The starting design is an antibody Fv directed against a DUF1797 domain-containing protein from Planococcus. Its heavy chain (HC) and light chain (LC) sit across several target strands and the adjoining loops. All structures and binding outcomes described here are computed, and none is measured.

Target sequence: MKLESIRTFLSTLLEYRGVRITQTFNSEDGKTLIVQCEPSTGELVIREVSSGMAWEYKTLEEAAQFIDSYLHPETPKVNA

Starting design: VH: QVQLQESGPGLVKPSQTLSLTCSFSGFMVSEKFGDAGWIRQPSGKGLEWLAYISISDSTFYNPSLKSRLTISKDTSKNQVSLKITSVTAADTAVYFCARDDYGTLDYWGQGTLVTVSS VL: DIQMTQSTSSLSASVGDRVTITCRASQRINNSLAWYQQKPGKAVKLLIYYANNLQSGVPSRFSGSGSGTDYTLTISSLQQEDFATYFCQQGVITPVTFGQGTKLEIK

Folding the sequences together gives this model.
Amino acid sequence: MKLESIRTFLSTLLEYRGVRITQTFNSEDGKTLIVQCEPSTGELVIREVSSGMAWEYKTLEEAAQFIDSYLHPETPKVNA
Amino acid sequence: QVQLQESGPGLVKPSQTLSLTCSFSGFMVSEKFGDAGWIRQPSGKGLEWLAYISISDSTFYNPSLKSRLTISKDTSKNQVSLKITSVTAADTAVYFCARDDYGTLDYWGQGTLVTVSS
Amino acid sequence: DIQMTQSTSSLSASVGDRVTITCRASQRINNSLAWYQQKPGKAVKLLIYYANNLQSGVPSRFSGSGSGTDYTLTISSLQQEDFATYFCQQGVITPVTFGQGTKLEIK
Repeated sequence: MKLESIRTFLSTLLEYRGVRITQTFNSEDGKTLIVQCEPSTGELVIREVSSGMAWEYKTLEEAAQFIDSYLHPETPKVNA
Repeated sequence: QVQLQESGPGLVKPSQTLSLTCSFSGFMVSEKFGDAGWIRQPSGKGLEWLAYISISDSTFYNPSLKSRLTISKDTSKNQVSLKITSVTAADTAVYFCARDDYGTLDYWGQGTLVTVSS
Repeated sequence: DIQMTQSTSSLSASVGDRVTITCRASQRINNSLAWYQQKPGKAVKLLIYYANNLQSGVPSRFSGSGSGTDYTLTISSLQQEDFATYFCQQGVITPVTFGQGTKLEIK
């Protein structure tokens, strides 16, 4: 999934604060992130499903960069 | 150990306000993973979601009942409360509280029966 | 609102049987689907979250599958304690909605 697509999904969460929307993102290695917007603060709250780890970001761009890096680990596979 | 327990009046007269309290143990309703909700089940019927309150006190209500519902949180007592105004016989149900974990209700109370009757 | 439909309201089975319970959403829910077990007089118990993740403490004979709008709960070898009512629930968007339930009865 491209970073611009991630930004678009997060923008939707921030726009529709009167309902609770849970957005999912799936990484290449099979992990799933779930994302919600906290309406009172506008913060994006992110949880990894299997581990239960959680993060909070105050801006769309911070959350988008985190999600992008999480879905696409930066270390390339090294073949021997 | 996460445990939830509902407390309610048992019997409420029509037109009165129904008040329910959920007490948590083994988990704090403070800022982390403290989302909570209320669900009800009329006798022989399905489950109906009523409300959520988030860790930051944001509230979400079932639109079909929104004007009558108020959910609140008391972090000092580790409790979440629900009020339903102007009750009728249609509000007779077992009321459950539950912890919400990103759209999934991972722990529930045993439920408390509330009967609306003259 | 997203409607959740369990087409079977009751199902009879014997201990040892493989049982499948189905749930359909009125629109795509991106695997934000949970399964619950309800027994009279007891707290509702989460079995499966996010379509196919087994909740801690739930026996491995329970499993979930599906995607998009169609989801299933499977009990691979039914035990005496599994006779209960089973509900699906979507967690994508409020209002949160449940299937009407499938009552699993002993044959």

Numbering runs sequentially along each chain and follows no antibody scheme. Binder residues carry an HC or LC prefix, and unprefixed residues belong to the target.

CDR-H2 serines hydrogen-bond to E38 and S40, while HC F60 lies against V19, R20 and P39. HC D35 and HC D100 form salt bridges with R20, HC D101 pairs with R47, and HC Y102 rests on the strands. CDR-L3 makes backbone hydrogen bonds with R20 and T22, and HC Y52 also leans on R20. LC Y49 and LC Y50 cover V49. Each variant is compared with the baseline, the best design up to that point.

The first variant carries LC N53E, at a CDR-L2 asparagine that only grazes V49. With this substitution included, the binder is predicted to track the baseline closely, and the asparagine stays. The glutamate makes no lasting target contact, which suggests that its charge is too peripheral to matter.

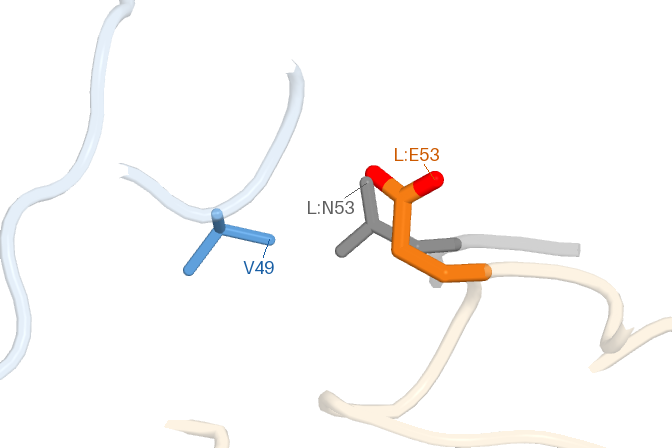
LC N53E is shown near V49, with the old side chain in gray, the new one in orange and the target in blue. In every panel, a dashed line is a polar contact in that particular model; some don't hold up in repeat predictions, and the text doesn't count them.

HC I55W replaces a CDR-H2 isoleucine that has only marginal contact with E56. Placed in the baseline, it shifts predicted binding favorably and is carried forward. The tryptophan lies against E38, HC S56 gains hydrogen bonds to E38 and S40, and HC F33 reaches V45, although HC D100 loses its salt bridge with R20. The broad indole probably fills space that isoleucine leaves open and helps seat the neighboring serine.

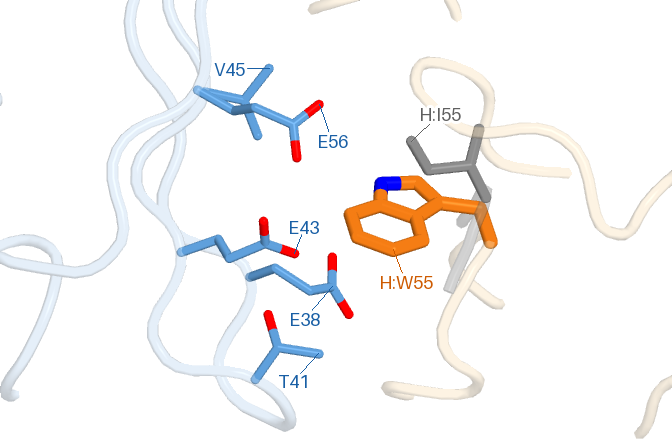
HC I55W is shown with target residues E38, T41, E43, V45 and E56.

HC F60L alters the CDR-H2 phenylalanine that now spans G18, V19, R20 and P39. The computed result for this variant is a loss relative to the baseline. Leucine keeps V19 and R20 but no longer reaches G18 or P39. Meanwhile, R20 exchanges its salt bridge with HC D35 for one with HC D100 and gains contact with HC Y52. The smaller side chain appears unable to bridge the two target loops as the ring does.

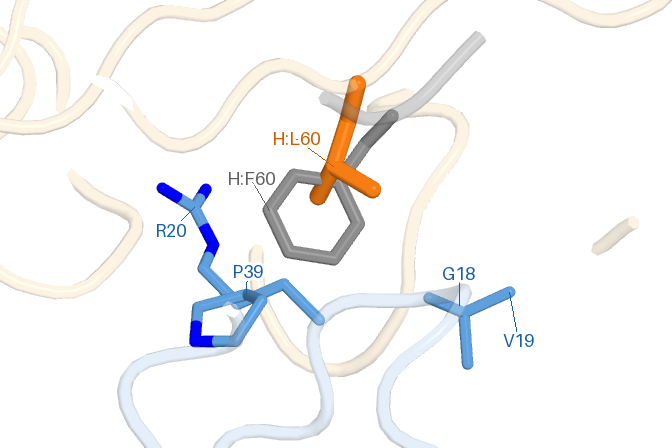
HC F60L is shown with target residues G18, V19, R20 and P39.

HC S56Q lengthens a serine that sits against E38 and hydrogen-bonds to both E38 and S40. With glutamine here, the binder is expected to underperform the baseline. The new side chain still touches E38 but hydrogen-bonds to E43 instead, and HC W55 comes away from E38. Glutamine likely overshoots the close polar partners that suit serine, and the return of the salt bridge between HC D100 and R20 does not compensate.

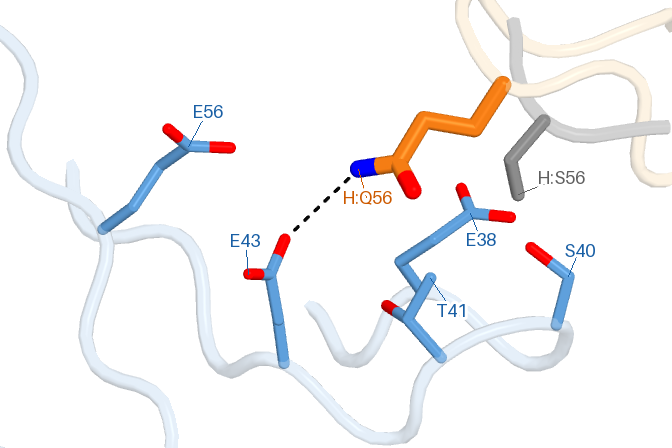
HC S56Q is shown with target residues E38, S40, T41, E43 and E56.

HC S54H changes another CDR-H2 serine that hydrogen-bonds to E38. Introduced into the baseline, it moves modelled binding in an unfavorable direction. Histidine lies against E38 and P39 without that bond, HC S58 loses its own bond to E38, and HC S56 gives up contacts with E38 and S40. HC Y52 and HC D100 engage R20, but the ring seems to disturb the surrounding serine network at a greater cost.

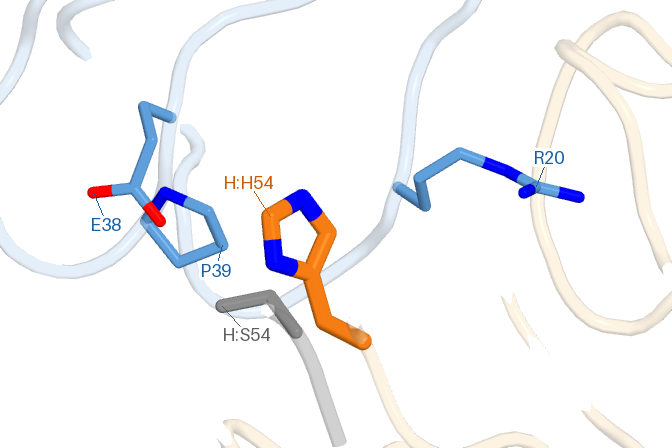
HC S54H is shown with target residues R20, E38 and P39.

HC F60T puts a small, polar, branched residue in place of the ring covering G18, V19, R20 and P39. For this variant, the prediction is a large loss against the baseline. Threonine only brushes G18, leaving the rest of the patch without a partner at this position. The order of phenylalanine, then leucine, then threonine suggests that the site rewards broad nonpolar coverage.

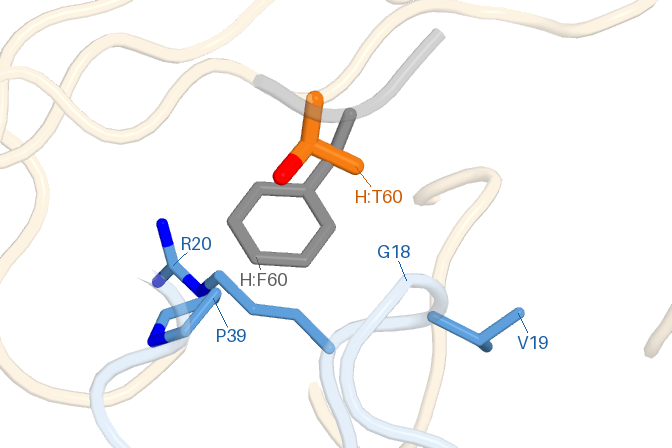
HC F60T is shown with target residues G18, V19, R20 and P39.

LC T94F replaces a CDR-L3 threonine that rests on R20 and hydrogen-bonds to its backbone through both main chain and side chain. With this substitution present, the binder is predicted to fall far below the baseline. The modelled complex has no reliable arrangement, so new contacts cannot be assigned. Phenylalanine lacks the hydroxyl and may be too bulky where the backbones approach, but this is an inference from the baseline structure alone.

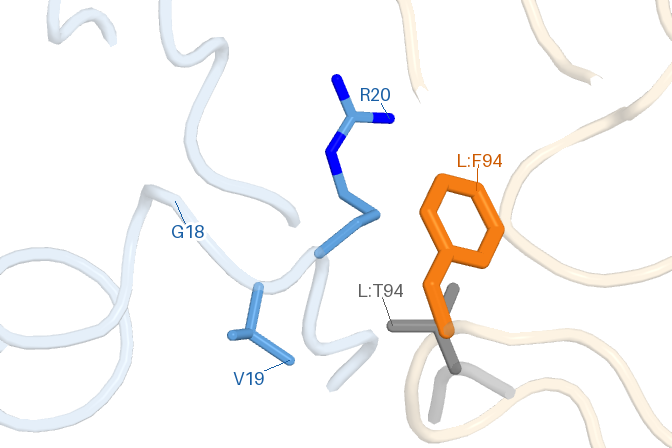
LC T94F is shown with target residues G18, V19 and R20.

LC N53Y places an aromatic ring at the asparagine that skims V49. Added to the baseline, it leaves predicted binding about where it was and is not retained. Tyrosine does settle against V49 and S50. Since neither this added contact nor the earlier glutamate makes an evident difference, the position probably contributes little.

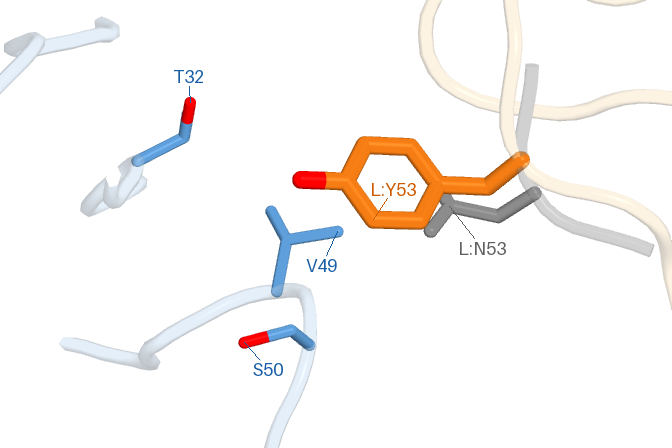
LC N53Y is shown with target residues T32, V49 and S50.

HC Y102F removes the hydroxyl from the CDR-H3 ring that lies on I34, Q36, V45 and R47. The computed outcome is a gain over the baseline, and the substitution is kept alongside HC I55W. Phenylalanine preserves those contacts and adds I46. This strand surface has considerable nonpolar character, and the tyrosine hydroxyl has no evident partner on the target. Removing it plausibly avoids the cost of stripping water from a polar group and lets the ring fit more closely.

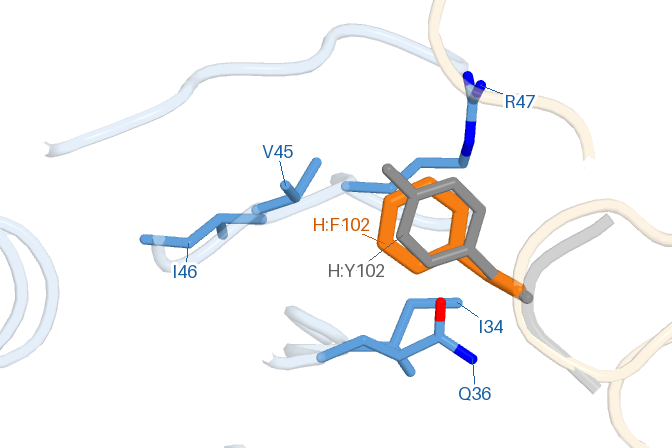
HC Y102F is shown with target residues I34, Q36, V45, I46 and R47.

HC F33W enlarges a CDR-H1 ring that contacts V45, A54 and E56 in the current baseline. With tryptophan in place, the binder is expected to perform much like the baseline, so phenylalanine remains. The indole touches the same residues, while HC K32 loses its packing against E56 and HC F102 loses I46. The site appears to tolerate a larger aromatic group without offering it new partners.

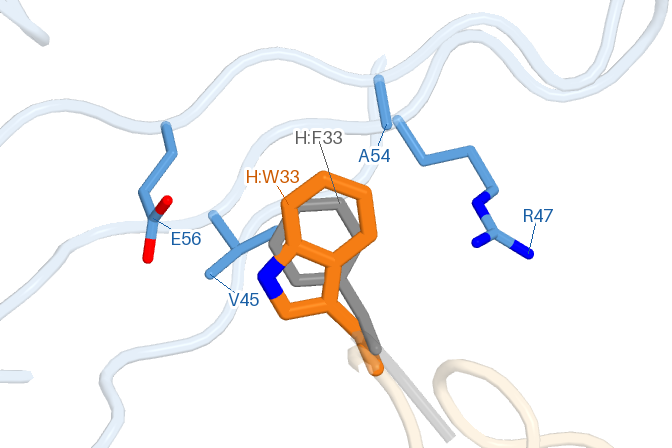
HC F33W is shown with target residues V45, R47, A54 and E56.

HC S58M replaces a serine that hydrogen-bonds to E38 and S40 and touches P39. In the baseline, it leaves modelled binding essentially unchanged and is not adopted. Methionine lies along E38, P39 and S40. CDR-H1 contacts also shift, with the HC K32 salt bridge moving from E56 to E43 and HC F33 trading A54 for E43 and L44. New packing may offset the lost hydrogen bonds, making this serine more replaceable than its neighbors.

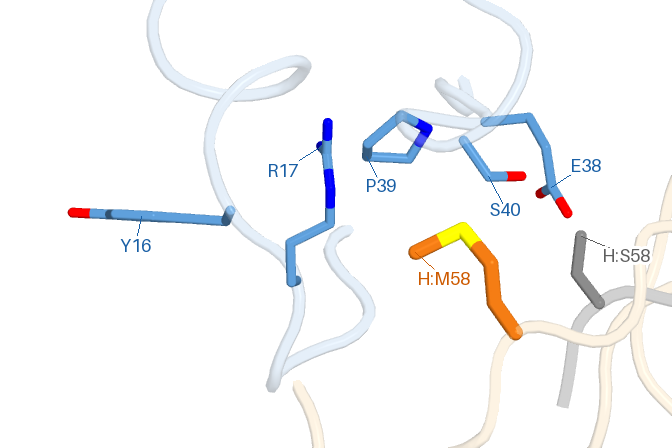
HC S58M is shown with target residues Y16, R17, E38, P39 and S40.

HC S54W introduces the largest aromatic side chain at a serine that hydrogen-bonds to E38. The predicted result is a large loss relative to the baseline. Tryptophan contacts Q36, C37, E38 and P39, and HC Y52 and HC D100 engage R20. However, the original bond to E38 disappears, and HC S56 and HC S58 lose hydrogen bonds to S40. As with histidine, bulk here probably displaces the loop from its polar partners, even though the residue itself touches more of the target.

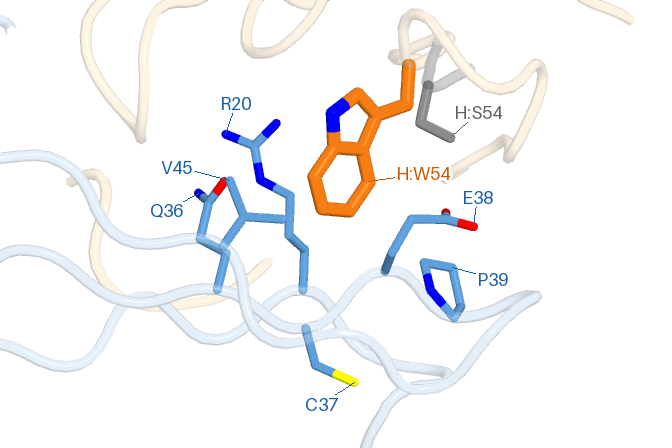
HC S54W is shown with target residues R20, Q36, C37, E38, P39 and V45.

HC K32W exchanges a CDR-H1 lysine that lies against E56 and forms a salt bridge with it. A binder carrying this substitution is predicted to trail the baseline. Tryptophan makes only glancing contact with R47, HC F33 loses A54 and HC F102 loses I46, although HC W55 gains a hydrogen bond to E38. The likely cost is the removal of a charge pair with little packing in return.

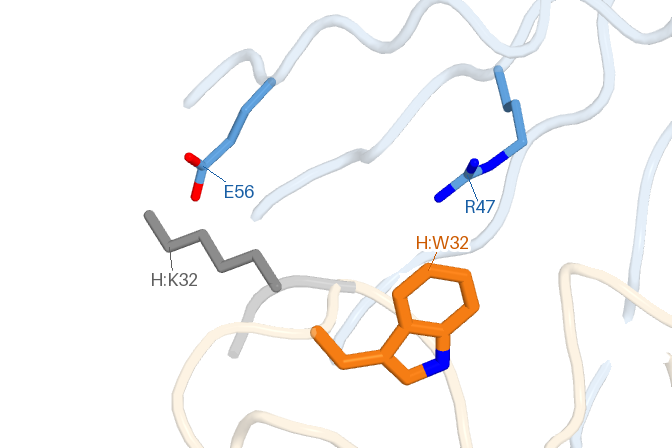
HC K32W is shown with target residues R47 and E56.

HC G34Y adds a side chain at a CDR-H1 glycine with no persistent target contact. Placed in the baseline, it improves predicted binding and joins HC I55W/Y102F. The tyrosine itself only grazes R47. Elsewhere, HC F33 moves from E56 to target W55, HC W55 gains V45, and LC V92 adds a backbone hydrogen bond to T22. Direct contact does not explain the gain, which may come from a change in the shape or flexibility of the loop.

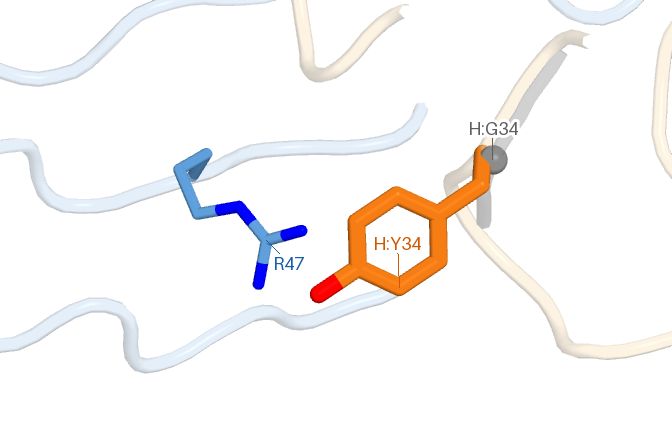
HC G34Y is shown with target residue R47.

HC S54H is examined again in this updated baseline, where the serine still hydrogen-bonds to E38. The computed result is a loss in binding. This time histidine keeps a hydrogen bond to E38 while lying against E38 and P39, and other binder residues gain contacts with R20 and T24. Yet HC S56 again loses contacts with E38 and S40, and HC F33 leaves target W55. Bonding to E38 thus seems insufficient unless the side chain is also small.

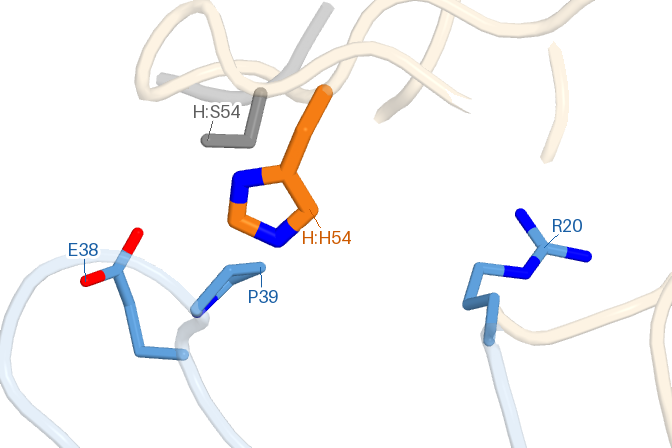
HC S54H is shown with target residues R20, E38 and P39.

HC F102R puts a positive charge in place of the ring on I34, Q36, V45, I46 and R47. With arginine included, the binder is expected to bind less well than the baseline. It retains I34 and R47 and hydrogen-bonds to the backbone of E48 and V49, but gives up Q36, V45 and I46 and brings its charge close to that of R47. Reduced nonpolar coverage and repulsion probably outweigh the new bonds.

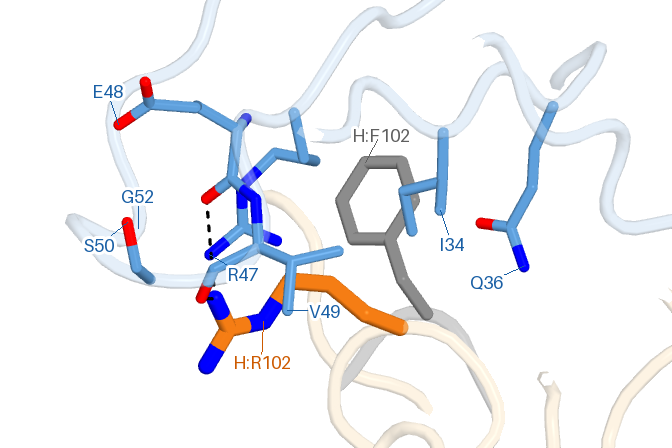
HC F102R is shown with target residues including I34, Q36, R47, E48 and V49.

The best design of the series carries HC G34Y/I55W/Y102F with an unchanged LC. Its predicted binding is far better than that of the starting design, and its interface is modelled with confidence.

Final design: VH: QVQLQESGPGLVKPSQTLSLTCSFSGFMVSEKFYDAGWIRQPSGKGLEWLAYISWSDSTFYNPSLKSRLTISKDTSKNQVSLKITSVTAADTAVYFCARDDFGTLDYWGQGTLVTVSS VL: DIQMTQSTSSLSASVGDRVTITCRASQRINNSLAWYQQKPGKAVKLLIYYANNLQSGVPSRFSGSGSGTDYTLTISSLQQEDFATYFCQQGVITPVTFGQGTKLEIK

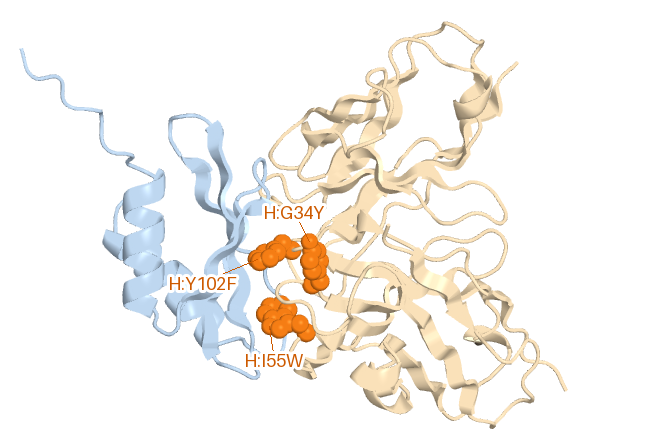
The whole final complex is shown with the target in pale blue, the binder in pale orange and the side chains of HC G34Y/I55W/Y102F as orange spheres.

Against this target, the predictions favor aromatic packing around a closely fitted polar network. Phenylalanine is preferred at HC 102, on the strand surface around I34 and V45, and at HC 60, across the loops bearing V19 and P39. Tryptophan suits HC 55 beside E38 and V45, and tyrosine helps at HC 34, probably indirectly. The polar network favors small serines at HC 54 and HC 56 for E38 and S40, and threonine at LC 94, where CDR-L3 pairs with the target backbone. Lysine at HC 32 complements E56. The salt bridges from HC D35 to R20 and HC D101 to R47 persist, as does the packing of LC Y49 and LC Y50, although no variant tests them directly.

LC 53, HC 33 and HC 58 accept the substitutions tried without predicted benefit. The predictions disfavor bulk at HC 54 or LC 94, a longer side chain at HC 56, a smaller nonaromatic one at HC 60, tryptophan in place of the HC 32 charge, and a positive charge at HC 102 beside R47. Added contact tends to be favored only when it preserves the hydrogen-bond network at E38 and S40.